# Designing a helical minibinder against YhbY

The target is the RNA-binding protein YhbY. Its binding site combines a helix carrying K5, R7, S8, K11 and S12 with a stretch of strand and loop around I77 and K80.

Hmm, I named residues before sequences. Need to fix: in the answer. I'm in the thinking still? Yes, write the final.# Designing a helical minibinder against YhbY

The target is the RNA-binding protein YhbY. Its site combines a positively charged helix with neighboring strands and loops.

Target sequence: MLNGKKRSYLKSLANGIKSTNQIGKDGISKEFLDQLDDQLRAREIVKVTILDNCGIDAKEAANHVCEAIRAEFVQAIGNKFTIYKRNNEKPVIVFPGHEQAKAKDKRTPVSKRLSKKEVNELIAKSKKRPSKKK

Starting binder sequence: SEEEEEDAIMLEIMEIMIAGKAQELKEQYEEKGMTLEQLKALAEEVKEYEREEFTPEEFGEDMREIFMIMQDLRFDEMIAEVEAAQ

Folding the sequences together gives this model.
Amino acid sequence: MLNGKKRSYLKSLANGIKSTNQIGKDGISKEFLDQLDDQLRAREIVKVTILDNCGIDAKEAANHVCEAIRAEFVQAIGNKFTIYKRNNEKPVIVFPGHEQAKAKDKRTPVSKRLSKKEVNELIAKSKKRPSKKK
Amino acid sequence: SEEEEEDAIMLEIMEIMIAGKAQELKEQYEEKGMTLEQLKALAEEVKEYEREEFTPEEFGEDMREIFMIMQDLRFDEMIAEVEAAQ
Repeated sequence: MLNGKKRSYLKSLANGIKSTNQIGKDGISKEFLDQLDDQLRAREIVKVTILDNCGIDAKEAANHVCEAIRAEFVQAIGNKFTIYKRNNEKPVIVFPGHEQAKAKDKRTPVSKRLSKKEVNELIAKSKKRPSKKK
Repeated sequence: SEEEEEDAIMLEIMEIMIAGKAQELKEQYEEKGMTLEQLKALAEEVKEYEREEFTPEEFGEDMREIFMIMQDLRFDEMIAEVEAAQ
């Protein structure tokens, strides 16, 4: 089971993933699940689109798929969901805090535009201002 | 210190995660021909889910508050961009 920090990291990767898998009126077939599992073996993370004619909720579809192929839920936004499955033989995704042996420069976050100074300013502003609901 | 480095890493992840969600919402708005009201409703659904996922117990109260502020600001900015383009 993913903890919250690992899931957050996977969510940060999800916006760079193109959805190449679709669930349509035929629903979730065995062939679809097998192909999705093959993609997870190669990439560990995939995004799936549920076509409008399907009538299936994205979270429910994601739960069904995760149970069927032993994948883990990452997020669902609108008609798309993202799932993860670790490949223990050939890991692809390296989580922060476990990167010392395998990582190159982990610049997936490009927050050079958000420097330590800017981070400290955000924290300071957060403490000066009451929480605002919008 | 180690705590400051961990905070910086988490803030970077949060920024990328929030920007990615805003972009995904905007892309779905464009692809599906959503109304502005539908986009706002979906954005609120995403915020509510993340409010439950980003617990103070796991992430700390300060970091959670910063996350919620960053997400609100970025989603408001995205919605304003969509409104201006109409």

The target helix presents K5, R7, S8, K11 and S12, while the strands and loops present K47, I77, G78, N79 and K80. The 86-residue binder meets them mainly through its first two helices and a loop.

All structures and binding changes here are computed, not measured. Each design is built from and compared with the reference, the best sequence so far. Substitutions always refer to the binder.

## 1. Design I16K

For I16K, the predicted verdict is stabilizing for binding. In helix 1, isoleucine and lysine both rest against target S12; lysine can do so with its hydrocarbon stem. The binder repositions, and its I66 gains contact with target L122, but the local contacts do not explain the improvement. This design becomes the reference.

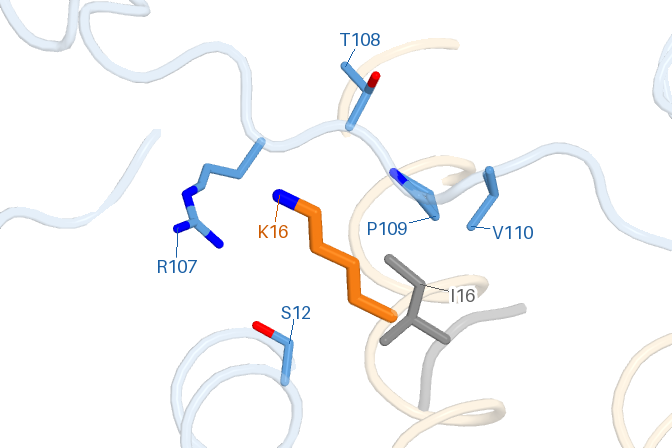
I16K beside target S12 and R107 to V110, with the old side chain gray, the new one orange and target residues blue. Only one of the repeated predictions is pictured each time, with dashes for its possible hydrogen bonds; the description keeps to bonds found in a majority of the models.

## 2. Design K32R

If you make K32R, predicted binding goes up. The helix 1 lysine only grazes target D52 and N79. Arginine, with its longer reach and broad charged group, forms a salt bridge to D52 and lies against N79. The binder also moves, so the bridge need not be the cause. K32R joins the reference.

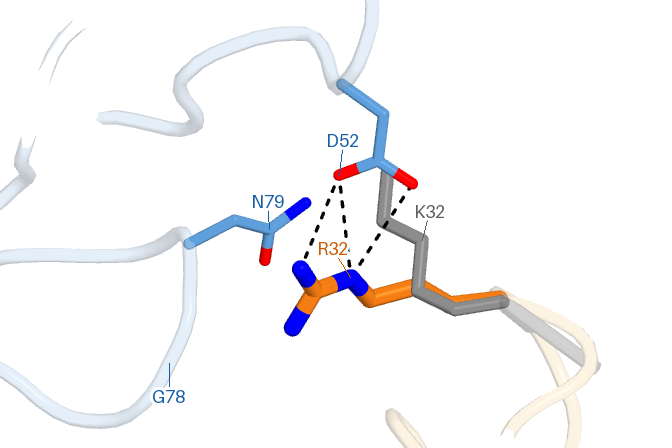
K32R with target D52, G78 and N79, the old binder overlaid on the new pose.

## 3. Design D7Y, L25N, L42M, E58M

Together, D7Y, L25N, L42M and E58M appear in the model to impair binding severely. In helix 1, Y7 loses faint contacts around target R113, and polar N25 gives up leucine's packing against target I77. In helix 2, M42 only brushes target G78, where leucine sat closely. Loop residue M58 still touches target G4 but cannot keep glutamate's hydrogen bond to its backbone.

Binder E24 also loses its salt bridge to target K80. No single loss can be blamed, and the reference stays.

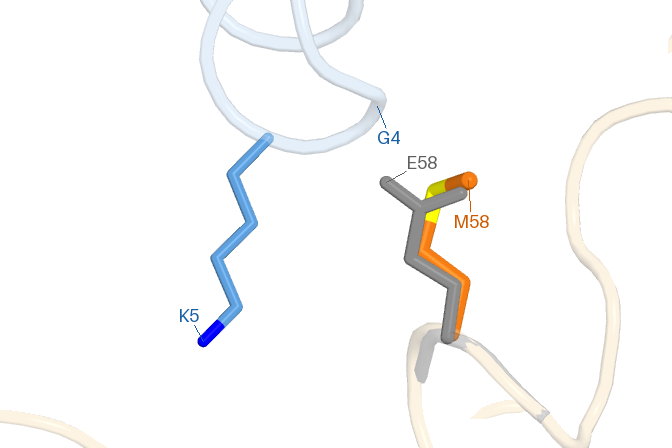
E58M with target G4 and K5, the old binder overlaid on the new pose.

## 4. Design D7N

The computed call on D7N is neutral. The helix 1 aspartate has only marginal contact with target V110, R113 and L114, and uncharged asparagine has no lasting partner. This charge seems to contribute little at the edge of the interface. The reference is unchanged.

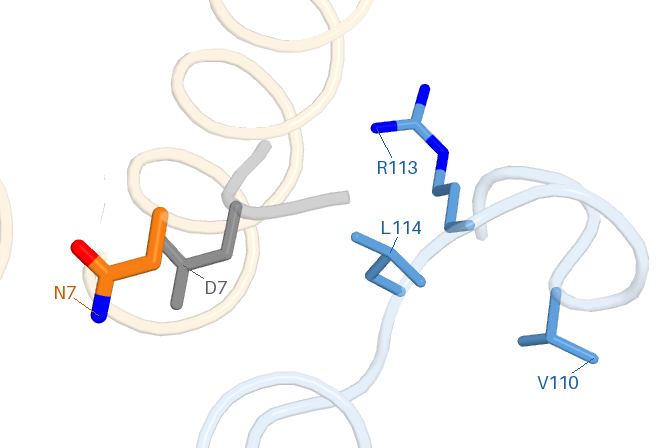
D7N near target V110, R113 and L114.

## 5. Design A19E, K21F, I69S, E77Q

Consider A19E, K21F, I69S and E77Q: together they are predicted to help binding. In helix 1, K21 lies against target I77, whereas F21 spans both I77 and K11. An aromatic ring suits the nonpolar surfaces of an isoleucine and a lysine stem, and removes a positive charge from a basic site. Binder E50 also gains packing against K11.

Position 19 stays clear of the target, while S69 and Q77 in helix 3 shed faint contacts with the target's C-terminal region. F21 is a plausible source of the gain, but is not tested alone. All four substitutions enter the reference.

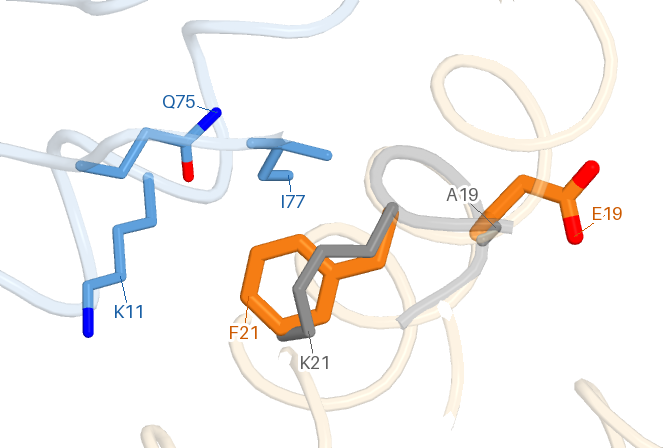
K21F and A19E with target K11, Q75 and I77.

## 6. Design K16I, E31D, E50S, E53D

With K16I, E31D, E50S and E53D, the modelled grip is far looser than before. I16 still touches target S12, but reverses an earlier gain. The shorter D31 in helix 1 loses the salt bridge to target K80. In helix 2, S50 releases target K11, and D53 keeps a bridge to K11 but loses target R7.

Glutamate's reach probably matters against these basic residues, although the effects cannot be separated. The reference is retained.

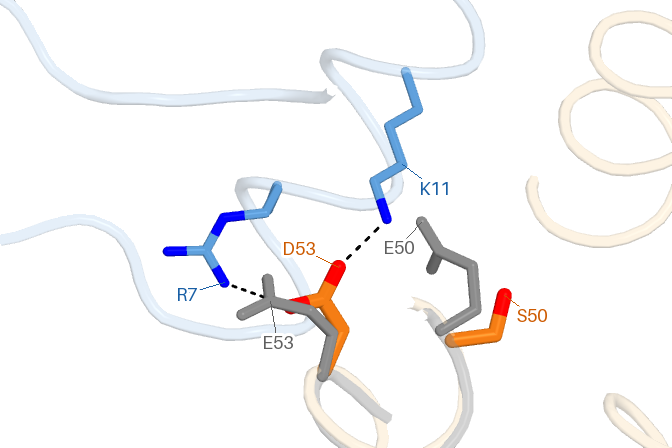
E53D and E50S with target R7 and K11, the old binder overlaid on the new pose.

## 7. Design R32N

For R32N, the predicted verdict is neutral. Short, uncharged asparagine loses the salt bridge to target D52 and only skims N79 as the binder resettles. The bridge is therefore apparently dispensable here, which cautions against crediting it for the gain in design 2. The reference keeps R32.

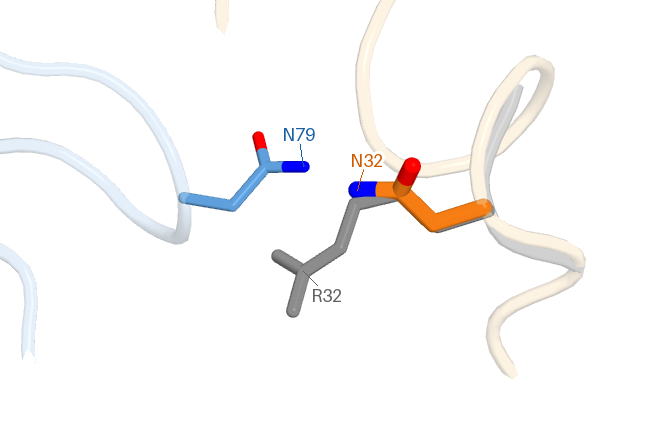
R32N beside target N79, the old binder overlaid on the new pose.

## 8. Design Y49F

If you make Y49F, predicted binding stays put. The helix 2 tyrosine lightly touches target K11, K59 and F73. Without the hydroxyl, the ring settles against F73. This pairing of aromatics is chemically reasonable but brings no clear benefit, so Y49 remains.

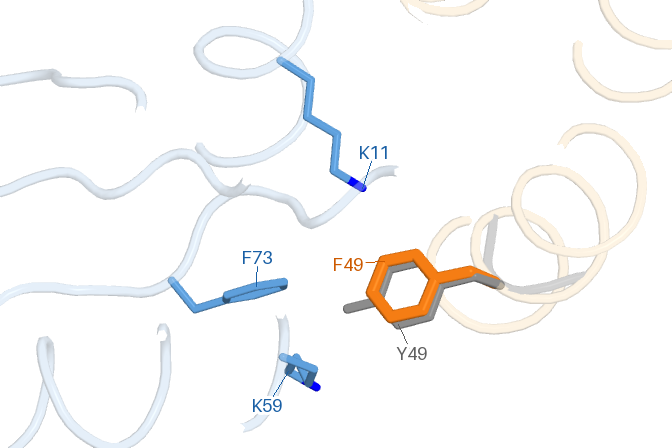
Y49F with target K11, K59 and F73, the old binder overlaid on the new pose.

## 9. Design M17L

M17L appears in the model to impair binding. Both side chains reach from helix 1 to target S8, K11 and S12. However, the binder moves: its K16 leaves S12, and its F21 and E50 lose their packing against K11. Leucine's forked end may fit less comfortably than flexible methionine and unsettle its neighbors. M17 is kept.

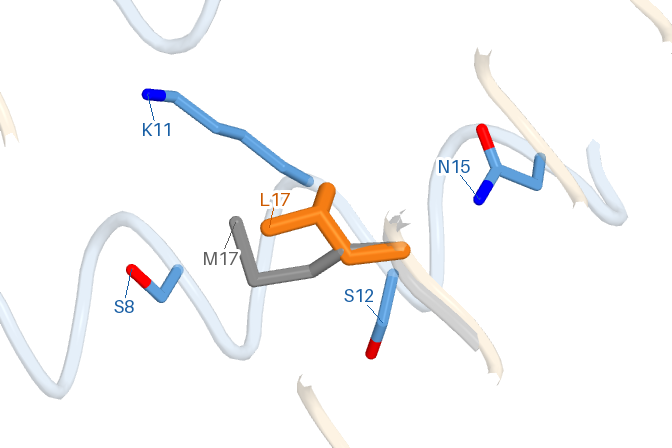
M17L with target S8, K11, S12 and N15, the old binder overlaid on the new pose.

## 10. Design I13Y, Y49D, E53R, F59W

The computed call on I13Y, Y49D, E53R and F59W is strongly unfavorable. In helix 1, Y13 keeps target Y9 but trades contact with S8 for a hydrogen bond to the K5 backbone. In helix 2, D49 gains a salt bridge to target K59, while R53 touches F73 and puts positive charge beside R7 and K11, glutamate's former partners. Loop residue W59 keeps target K5 but loses G4.

Binder I9 and K16 also lose their contacts. Repulsion at position 53 is a likely contributor, though not isolated. The reference stands.

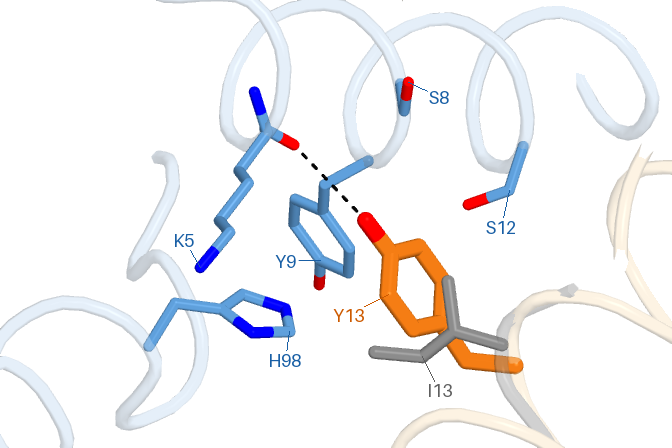
I13Y with target K5, S8, Y9 and S12, the old binder overlaid on the new pose.

## 11. Design M17V

Consider M17V: it leaves predicted binding about the same. The smaller valine touches target K11 and S12 but misses S8. As with leucine, binder F21 and E50 lose packing against K11, so that loss alone cannot explain design 9. Here K16 keeps its contact, and binder D7 gains a salt bridge to target R113, which may compensate. The reference retains methionine.

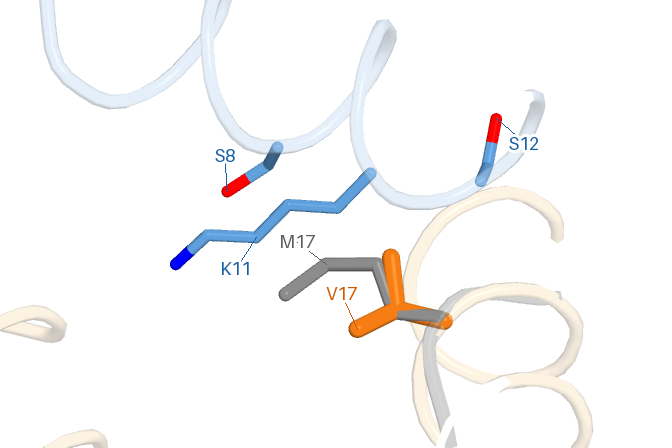
M17V with target S8, K11 and S12, the old binder overlaid on the new pose.

## 12. Design F59A

The F59A variant's predicted grip is looser than before. The loop phenylalanine covers target G4 and K5, which alanine's methyl group cannot reach. Binder E58 loses its hydrogen bond to the K5 backbone, and packing around target K11 thins. The ring probably anchors the loop at the start of the target helix. F59 stays.

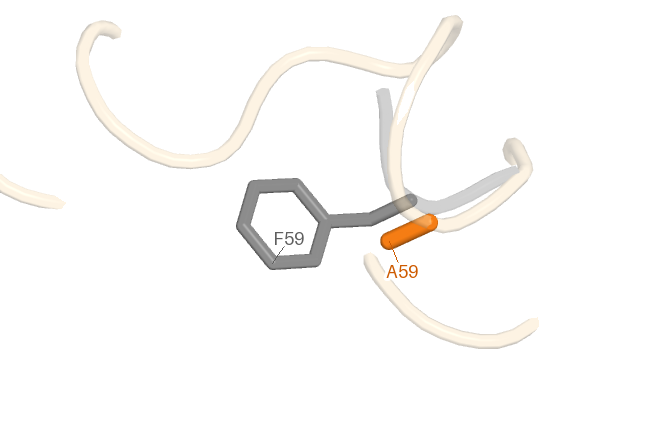
F59A, with the old binder overlaid on the new pose and no target residue close enough to draw.

## 13. Design L42Q

For L42Q, the modelled verdict is neutral for binding. The helix 2 leucine rests on target G78, whereas polar glutamine makes only glancing contact. This small patch seems to add little, and the reference is unchanged.

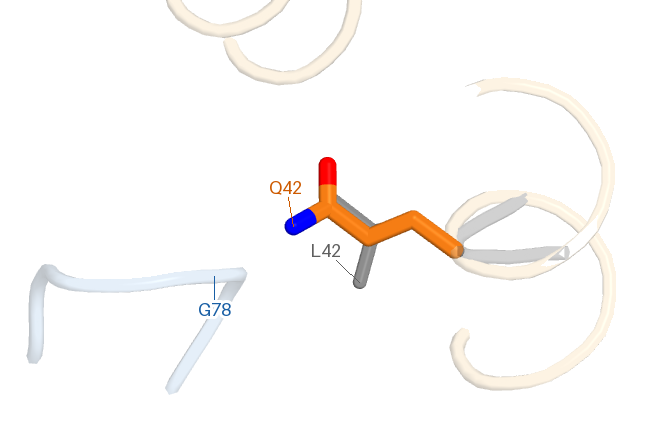
L42Q beside target G78, the old binder overlaid on the new pose.

## 14. Design Q28T

If you make Q28T, expected binding holds level. The helix 1 glutamine hydrogen-bonds to the backbone of target I77 and N79. Shorter threonine sits against G78 and bonds to both the backbone and side chain of N79. Binder E31 gains a hydrogen bond to N79, while E24 loses its bridge to target K80. The exchanges apparently balance, and Q28 is retained.

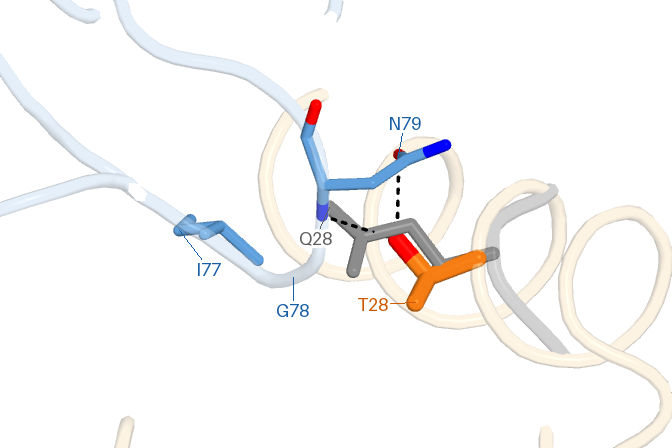
Q28T with target I77, G78 and N79.

## 15. Design K16Y, E24P, E50Y, E53K

Combined, K16Y, E24P, E50Y and E53K appear in the model to impair binding greatly. The variant cannot be placed reliably, so its contacts are unknown. In the reference, K16 touches target S12, E24 pairs with target K47 and K80, and E50 and E53 engage target K11, with E53 also reaching R7.

The substitutions remove all these salt bridges, reverse a charge and put proline inside helix 1, where it may distort the backbone. Any of these could contribute. The reference is kept.

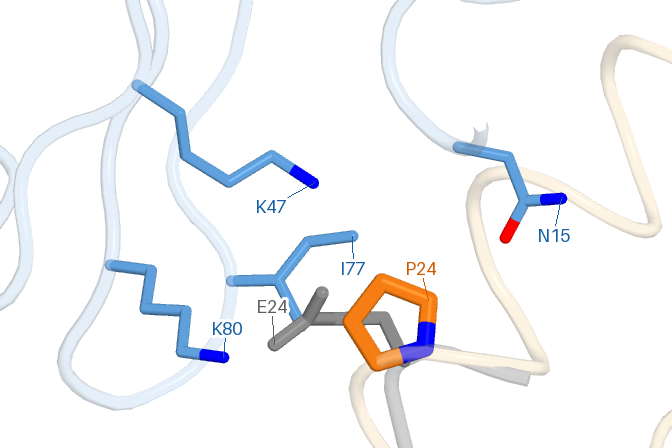
E24P with target N15, K47, I77 and K80, the variant overlaid on the earlier design's pose.

## 16. Design Q23T

The computed call on Q23T is neutral. Glutamine and threonine both just brush target N15 from helix 1, suggesting a peripheral position with little to gain or lose. The reference remains as it is.

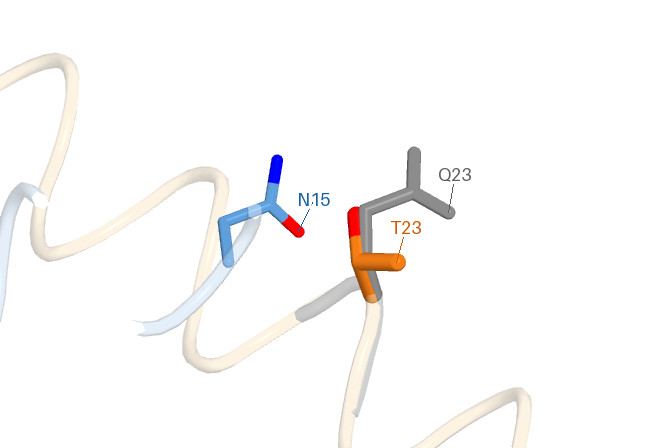
Q23T beside target N15, the old binder overlaid on the new pose.

## What the predictions favor

The best overall is design 5, carrying I16K, A19E, K21F, K32R, I69S and E77Q. It is predicted to bind far better than the starting sequence, with a confidently modelled interface.

Final binder sequence: SEEEEEDAIMLEIMEKMIEGFAQELKEQYEERGMTLEQLKALAEEVKEYEREEFTPEEFGEDMREIFMSMQDLRFDQMIAEVEAAQ

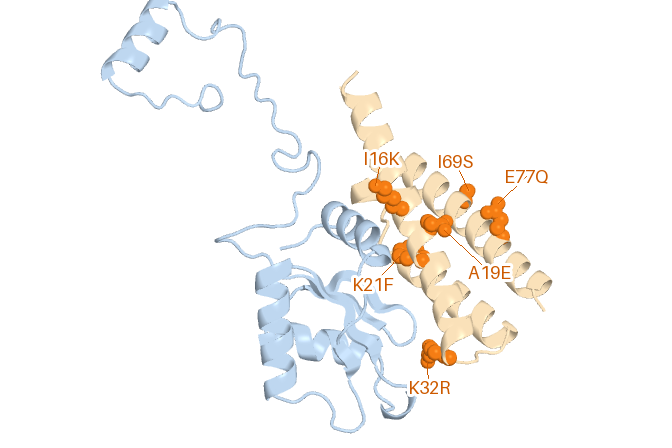
The final complex, with the target pale blue, the binder pale orange and side chains that differ from the start as orange spheres.

The predictions favor a nonpolar center bordered by long acidic side chains. Binder I13 and M17 lie along the target helix, F21, L25 and V46 sit around target I77, and F59 covers target G4 and K5. Glutamates at binder positions 24, 31, 50 and 53 meet target K47, K80, K11 and R7, while E58 holds the target backbone. Evidence for the glutamates comes from combined substitutions.

Single substitutions favor lysine over isoleucine at binder position 16, arginine over lysine at 32 (where asparagine also serves), methionine or valine at 17, and a large ring at 59. Position 28 accepts either hydrogen-bonding side chain tested, and positions 7, 23, 42 and 49 tolerate modest changes.

The predictions argue against leucine at 17 and alanine at 59. Less directly, they warn against shortening or removing the glutamates, placing proline in helix 1, and presenting positive charge to target R7 and K11.